# Substitutions in a minibinder against a Hyphomicrobiales response regulator

The target is a response regulator from Hyphomicrobiales, possibly just one domain of the protein.

Target sequence: MVLRGTKFILVAAPDASFRHSLVFALESDDYSVHAFRYAEDAFVSAYVHKAACAVIDDDAVSDWDQVQEQFSRFAKPVILLVDQFRKAPELPAITPLMKPYLGAPLIAAVRNAITDLE

Starting binder, 75 residues: LERLRRRYERLRDEIERAAARDPHVRQFYSALEYLMREIEKMIAEATDDTLGPIEFVIDQLEDWYAIAVERAARQ

Here is the predicted structure of the unmutated complex.
Amino acid sequence: MVLRGTKFILVAAPDASFRHSLVFALESDDYSVHAFRYAEDAFVSAYVHKAACAVIDDDAVSDWDQVQEQFSRFAKPVILLVDQFRKAPELPAITPLMKPYLGAPLIAAVRNAITDLE
Amino acid sequence: LERLRRRYERLRDEIERAAARDPHVRQFYSALEYLMREIEKMIAEATDDTLGPIEFVIDQLEDWYAIAVERAARQ
Repeated sequence: MVLRGTKFILVAAPDASFRHSLVFALESDDYSVHAFRYAEDAFVSAYVHKAACAVIDDDAVSDWDQVQEQFSRFAKPVILLVDQFRKAPELPAITPLMKPYLGAPLIAAVRNAITDLE
Repeated sequence: LERLRRRYERLRDEIERAAARDPHVRQFYSALEYLMREIEKMIAEATDDTLGPIEFVIDQLEDWYAIAVERAARQ
């Protein structure tokens, strides 16, 4: 863990390789990551209050009604990873990002989200 | 398409050889495997409109492989 004001990111994706790719991308840019299979579990975890934003695979959501409420209570940016032919719910703090474009596009989205909190 | 397919196949083969020989590279294989799976799906479903996106993800795989090799060398 980097001690210089390390930013924590919540990640949720049920596919193991995809989840590992998200962690790889974020840790390569010096973020600390705690990853889960499902969004519902990430938002009840001990890490939720330390996280600066969340990166959520739309496949990680099993109950959209519950998760929409969790997004609202989280009140920090959520980057929702979607297929090219889907649209994210239109909520103020949700930024959609199309899979599989996870390198520079993901890092830019996370940086922008965190910078906007400052 | 066939130029992109050959480029991808050469890169995949290099990644697989590196992961087979070096456990420090192998620890990153799962992350690279996601991109390889996506590239293969995109190639299988390719149309004229998807050649740019395919090239973009191959570039991404190449970049991530370079990062993985660099991190492995520090161990």

The site comprises a helical stretch of the target, including Ser17, His20, Ser21 and Phe24, along with loop residues Asp15 and Lys99 to Gly103 and the nearby Pro105. The binder meets it with its second and third helices.

All structures and binding outcomes here are computed predictions rather than measurements. Each trial alters the parent, the best design so far, and is compared with it. Substitutions are always in the binder.

## Trial 1: p.Phe28Met and p.Ala68Tyr

Binder Phe28, in helix 2, and Ala68, in helix 3, both rest against target Phe24. With methionine and tyrosine in their places, the design ranks far lower and is set aside. No reliable complex is predicted. Losing an aromatic contact or crowding Phe24 with tyrosine could each be responsible.

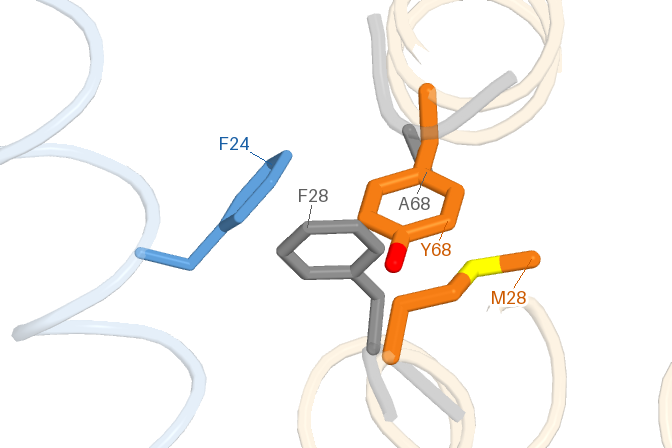
p.Phe28Met and p.Ala68Tyr beside target Phe24, with old side chains gray, new ones orange and target residues blue. Throughout, dashed lines are the polar contacts of just the one model drawn; the text goes by what most predictions agree on, which may be fewer bonds.

## Trial 2: p.Ile67Arg

Ile67, in binder helix 3, also lies against target Phe24. Arginine leaves predicted affinity about the same, so the parent stays. Arg67 still touches the ring, presumably through its aliphatic stem. Binder Arg71 gains contact with Phe24 and a salt bridge to target Glu27, while binder Val57 leaves target Pro100, changes that may offset each other.

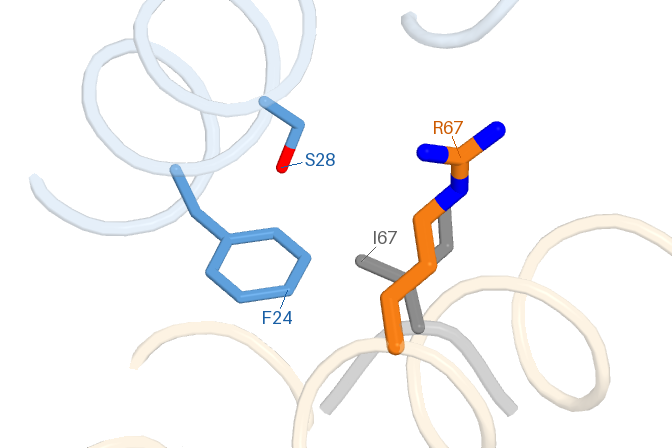
p.Ile67Arg with target Phe24 and Ser28.

## Trial 3: p.Trp64Phe

Trp64, in binder helix 3, spans target Ser21, Phe24, Ala25 and Leu102. The phenylalanine variant comes out ahead in the prediction and becomes the parent.

Phe64 keeps Phe24 and Ala25, gives up Ser21 and Leu102, and reaches Gly103. Binder Ala31 gains a backbone hydrogen bond to target Ser21, and binder Ile67 now touches target Ser28, although binder Arg71 loses its hydrogen bond to that serine. The smaller ring may let the helices settle more closely while preserving a hydrophobic contact.

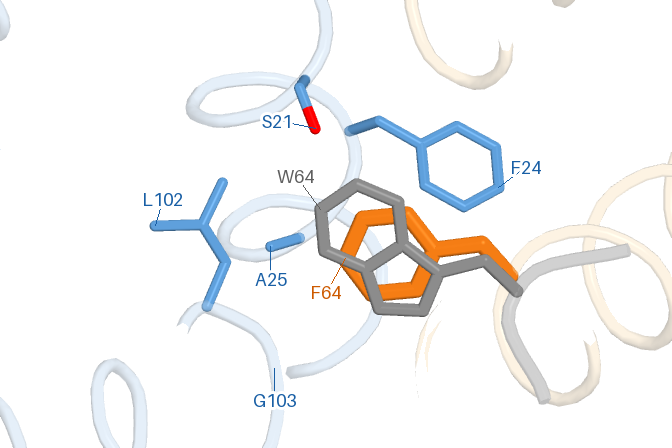
p.Trp64Phe with target Ser21, Phe24, Ala25, Leu102 and Gly103.

## Trial 4: p.Ile67Asn

Binder Ile67 now contacts target Phe24 and Ser28. Asparagine ranks about level with it and is not kept. Asn67 touches only Phe24, but binder Arg71 picks up Phe24 and the Glu27 salt bridge, and binder Arg37 hydrogen-bonds to target Ser17. Position 67 seems not to need a hydrophobic side chain.

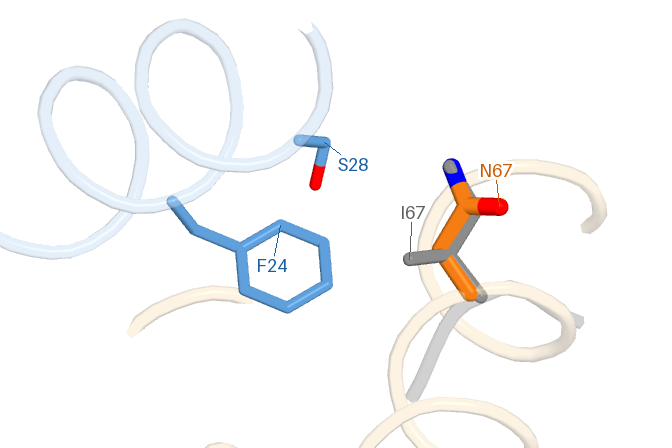
p.Ile67Asn with target Phe24 and Ser28.

## Trial 5: p.Ala31Gln

Ala31, in binder helix 2, nestles against target His20, Ser21 and Phe24, with its backbone hydrogen-bonded to Ser21. Glutamine makes a much poorer predicted binder and is dropped.

Gln31 retains the backbone bond but no longer packs against Ser21. Binder Ser30 loses its hydrogen bonds to target Ser17, and Phe64 leaves target Gly103, although Arg71 regains its bond to target Ser28. The longer side chain probably pries apart a close approach between helices.

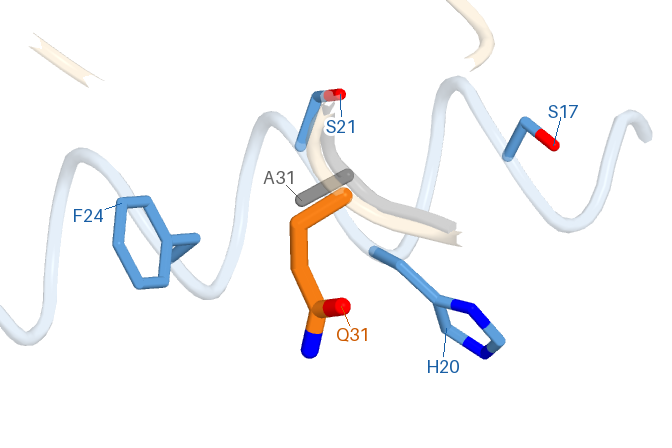
p.Ala31Gln with target Ser17, His20, Ser21 and Phe24.

## Trial 6: p.Ala31Tyr and p.Arg71Met

Tyrosine replaces binder Ala31 against target His20, Ser21 and Phe24, and methionine replaces Arg71 in helix 3, which only grazes target Glu27 and Ser28. The pair underperforms badly in silico, and neither is retained. The binder has no dependable placement. Bulk at position 31 is the likelier cause, though this pair cannot establish that.

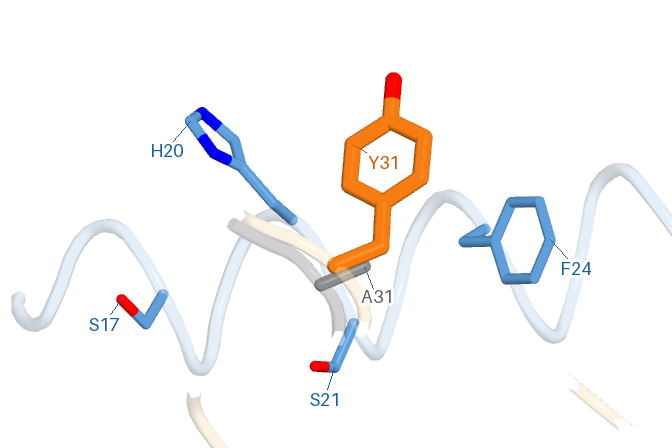
p.Ala31Tyr with target Ser17, His20, Ser21 and Phe24.

## Trial 7: p.Ala31Tyr

Here tyrosine alone replaces binder Ala31, beside the same target helix. Predicted affinity decreases sharply, and the parent stands. Again no convincing complex forms, so the tyrosine is sufficient to explain the previous result. Its ring presumably cannot fit a space suited to a methyl group.

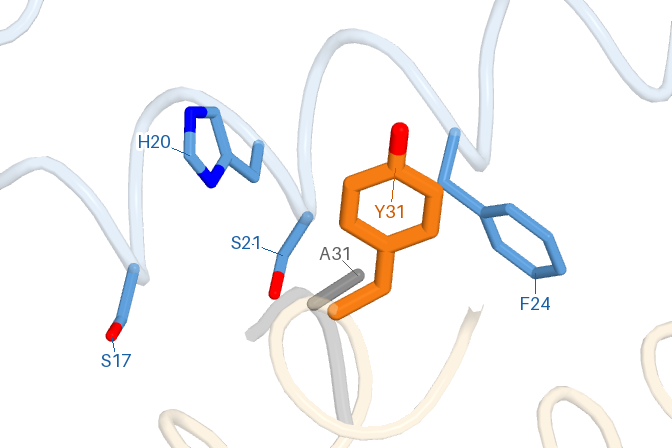
p.Ala31Tyr with target Ser17, His20, Ser21 and Phe24.

## Trial 8: p.Arg37Met

Arg37, in binder helix 2, forms a salt bridge with target Asp15. The methionine variant comes out behind in the prediction and is discarded. Met37 makes no persistent contact with the target. It is long and flexible like arginine but uncharged, which suggests that the charge pairing is what counts here.

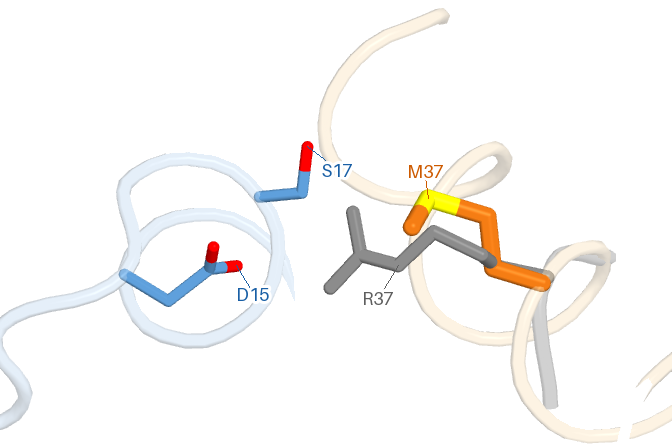
p.Arg37Met with target Asp15 and Ser17.

## Trial 9: p.Ser30His and p.Arg37Pro

In binder helix 2, Ser30 hydrogen-bonds to target Ser17 and His20 and lies against the histidine, while Arg37 pairs with target Asp15. The double variant ranks much lower and goes no further. Its position on the target is uncertain. Histidine may be too large for the serine's polar niche, and proline both removes the charge and tends to break helices, but their shares cannot be separated.

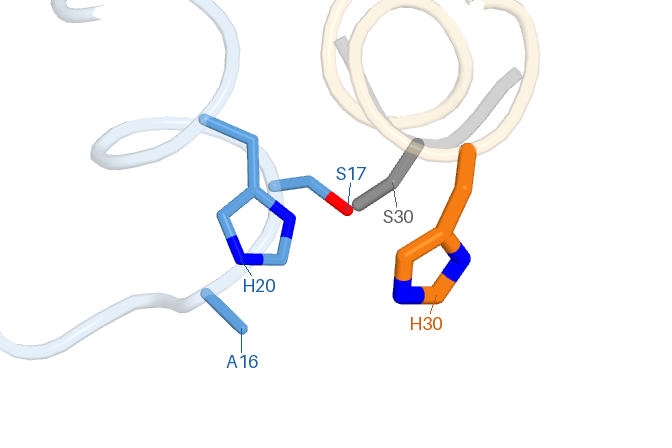
p.Ser30His with target Ala16, Ser17 and His20, the variant laid onto the earlier design's pose.

## Trial 10: p.Ala68Thr

Binder Ala68 presents its methyl group to target Phe24. With threonine, predicted affinity decreases, so alanine remains. Thr68 still touches the ring, but binder Ala31 loses its backbone bond to target Ser21 and Ile67 leaves target Ser28. Even this modest, branched addition may nudge the binder away, and threonine is also less suited to a helix.

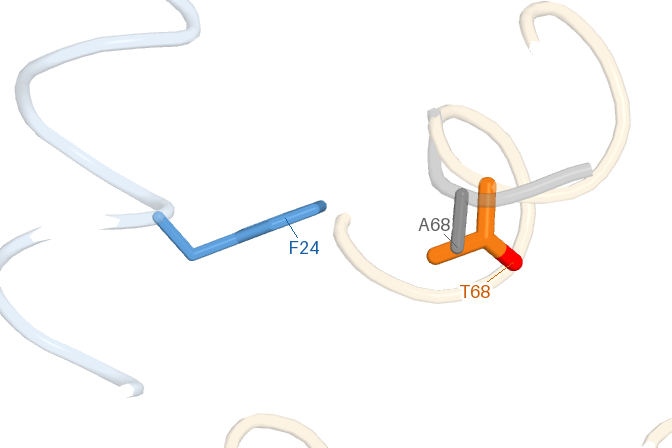
p.Ala68Thr with target Phe24.

## Trial 11: p.Gln60Met and p.Ile67Arg

In binder helix 3, Gln60 lies against target Tyr101 and Leu102 and hydrogen-bonds to the Leu102 backbone, while Ile67 touches target Phe24 and Ser28. This combination outperforms the parent in silico, and both substitutions are carried forward.

Met60 gives up the hydrogen bond and packs along Tyr101, Leu102 and Gly103. Arg67 keeps the isoleucine's partners, and binder Arg71 gains Phe24 and the salt bridge to target Glu27. A flexible nonpolar chain plausibly suits this largely hydrophobic loop. Arg67 made little difference on an earlier parent, which hints at Met60, but methionine is never tested alone.

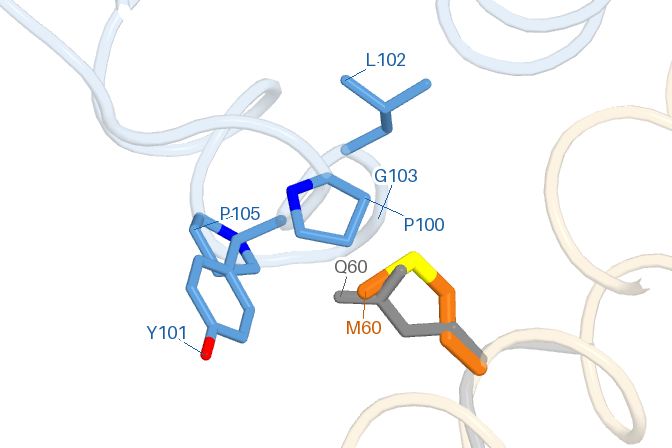
p.Gln60Met with target Pro100, Tyr101, Leu102, Gly103 and Pro105.

## Trial 12: p.Ala31Ser

Binder Ala31 still contacts target His20, Ser21 and Phe24. Serine gives essentially the same predicted affinity and is not adopted. Ser31 adds a hydrogen bond to the His20 backbone and keeps its backbone bond to Ser21, but it no longer packs on that residue, and binder Ser30 loses a bond to target Ser17. Set beside glutamine and tyrosine, this suggests that size matters more here than polarity.

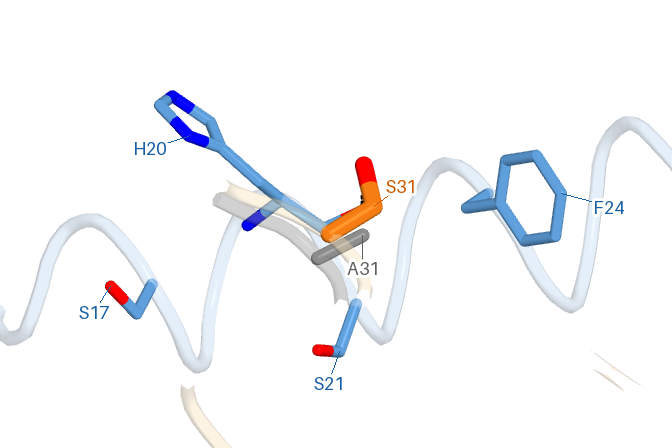
p.Ala31Ser with target Ser17, His20, Ser21 and Phe24.

## Trial 13: p.Tyr34Phe and p.Ala68Phe

Tyr34, in binder helix 2, bridges target Ser17, Phe18 and Ser21 to the loop residues Pro100 and Leu102, while Ala68 faces target Phe24. With phenylalanine at both, the design falls far behind in the prediction and is left aside. No trustworthy complex emerges. Position 34 loses only a hydroxyl, whereas position 68 gains a whole ring, the more obvious source of strain.

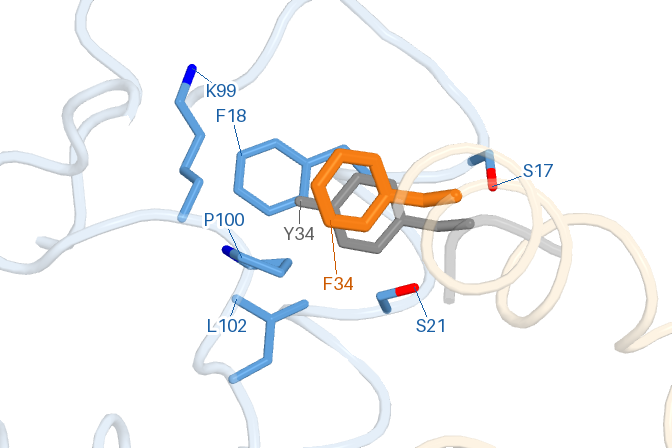
p.Tyr34Phe with target Ser17, Phe18, Ser21, Lys99, Pro100 and Leu102.

## Trial 14: p.Ala68Phe

Phenylalanine alone now replaces binder Ala68 opposite target Phe24. It is a far poorer predicted binder, and the parent is unchanged. Phe68 does contact Phe24, but binder Ala31 stops packing against target Ser21 and Phe24, and Tyr34 leaves Ser21. The ring seems to prop helix 2 off the target. It could account for the previous result, leaving the effect of p.Tyr34Phe unknown.

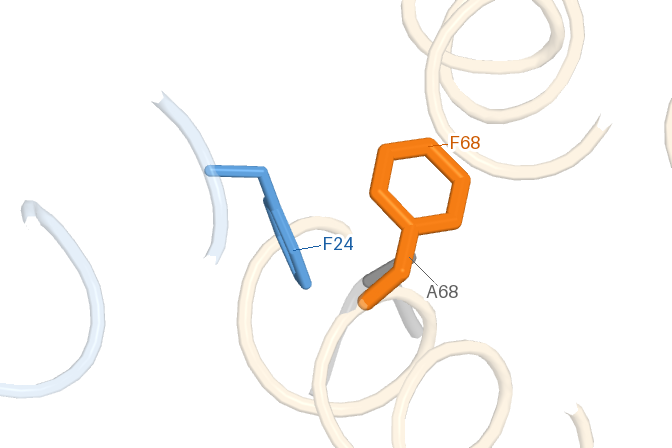
p.Ala68Phe with target Phe24.

## Trial 15: p.Glu38Tyr and p.Arg67Trp

Glu38, in binder helix 2, rests on target Pro100, and Arg67 touches target Phe24 and Ser28. The variant with both aromatics ranks far below the parent and is not kept. The prediction yields no settled complex, so contacts cannot explain the result. Either large ring might crowd its surroundings.

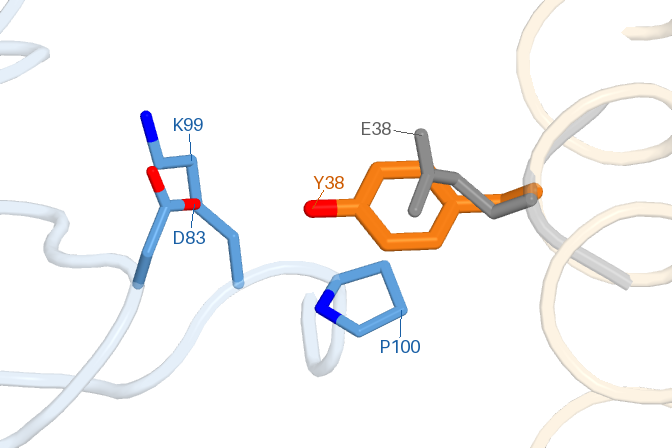
p.Glu38Tyr with target Asp83, Lys99 and Pro100, the variant laid onto the earlier design's pose.

## Trial 16: p.Val25Leu and p.Glu62Gln

Neither Val25, in binder helix 2, nor Glu62, in helix 3, has a lasting contact with the target. Predicted affinity hardly moves, and the parent stays. Leu25 and Gln62 likewise make no sustained contact, as might be expected of conservative changes outside the interface.

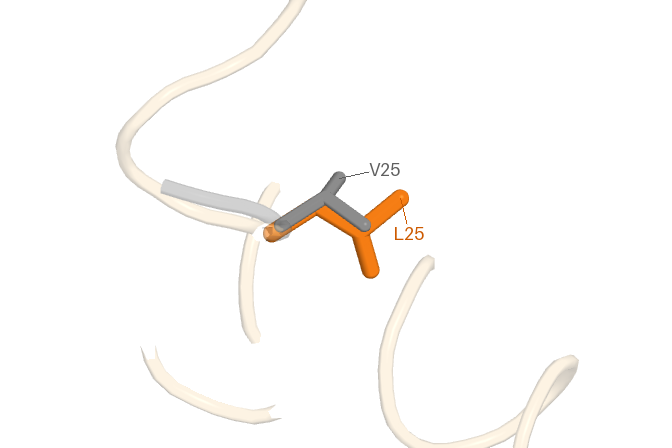
p.Val25Leu, with no target residue close enough to be drawn.

## Trial 17: p.Val25Leu

Leucine alone replaces binder Val25, which lies clear of the target. The variant ranks about even with the parent and is not taken up. Leu25 remains outside the interface, suggesting that the previous pair did not conceal opposing effects.

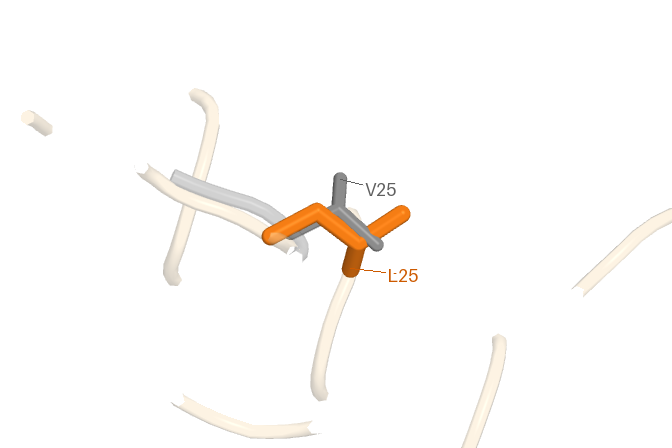
p.Val25Leu, again with no target residue near enough to draw.

## The final design and what the target favors

The best design comes from trial 11 and carries p.Gln60Met, p.Trp64Phe and p.Ile67Arg. It ranks far higher than the starting binder, and its interface is predicted with confidence.

Final sequence: LERLRRRYERLRDEIERAAARDPHVRQFYSALEYLMREIEKMIAEATDDTLGPIEFVIDMLEDFYARAVERAARQ

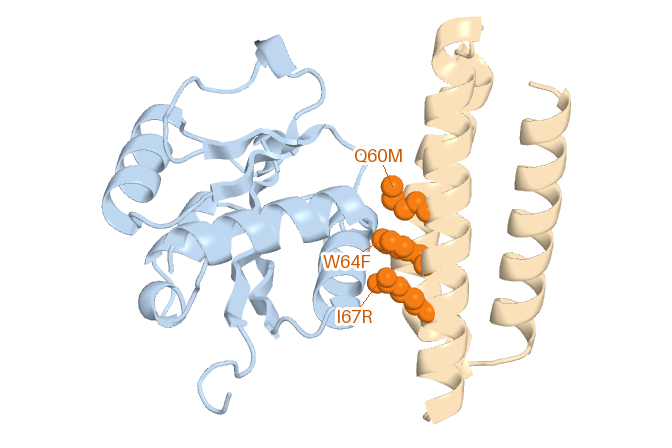
The whole final complex, with the target pale blue, the binder pale orange and side chains that differ from the start as orange spheres.

The predictions favor a close fit around target Phe24, which is ringed by binder Phe28, Ala31, Phe64, Arg67, Ala68 and Arg71. Position 31 needs a small residue, alanine or serine, and position 68 does best with alanine. Phenylalanine is preferred to tryptophan at 64, while 67 accepts isoleucine, asparagine or arginine.

Along the target loop from Pro100 to Gly103, the favored design offers mostly nonpolar packing from binder Tyr34, Phe56, Val57 and Met60, though their individual contributions are untested. Among polar contacts, the predictions favor a positive charge at binder position 37 opposite target Asp15. The best design also keeps binder Ser30 bonded to target Ser17 and His20, Glu33 to Ser17, and Arg71 to Glu27.

The clearest things to avoid are added bulk at binder positions 31 and 68 and loss of the Asp15 salt bridge. Proline at 37, histidine at 30, methionine at 28 and large aromatics at 38 or 67 also merit caution, although each appears only in a pair that ranks poorly.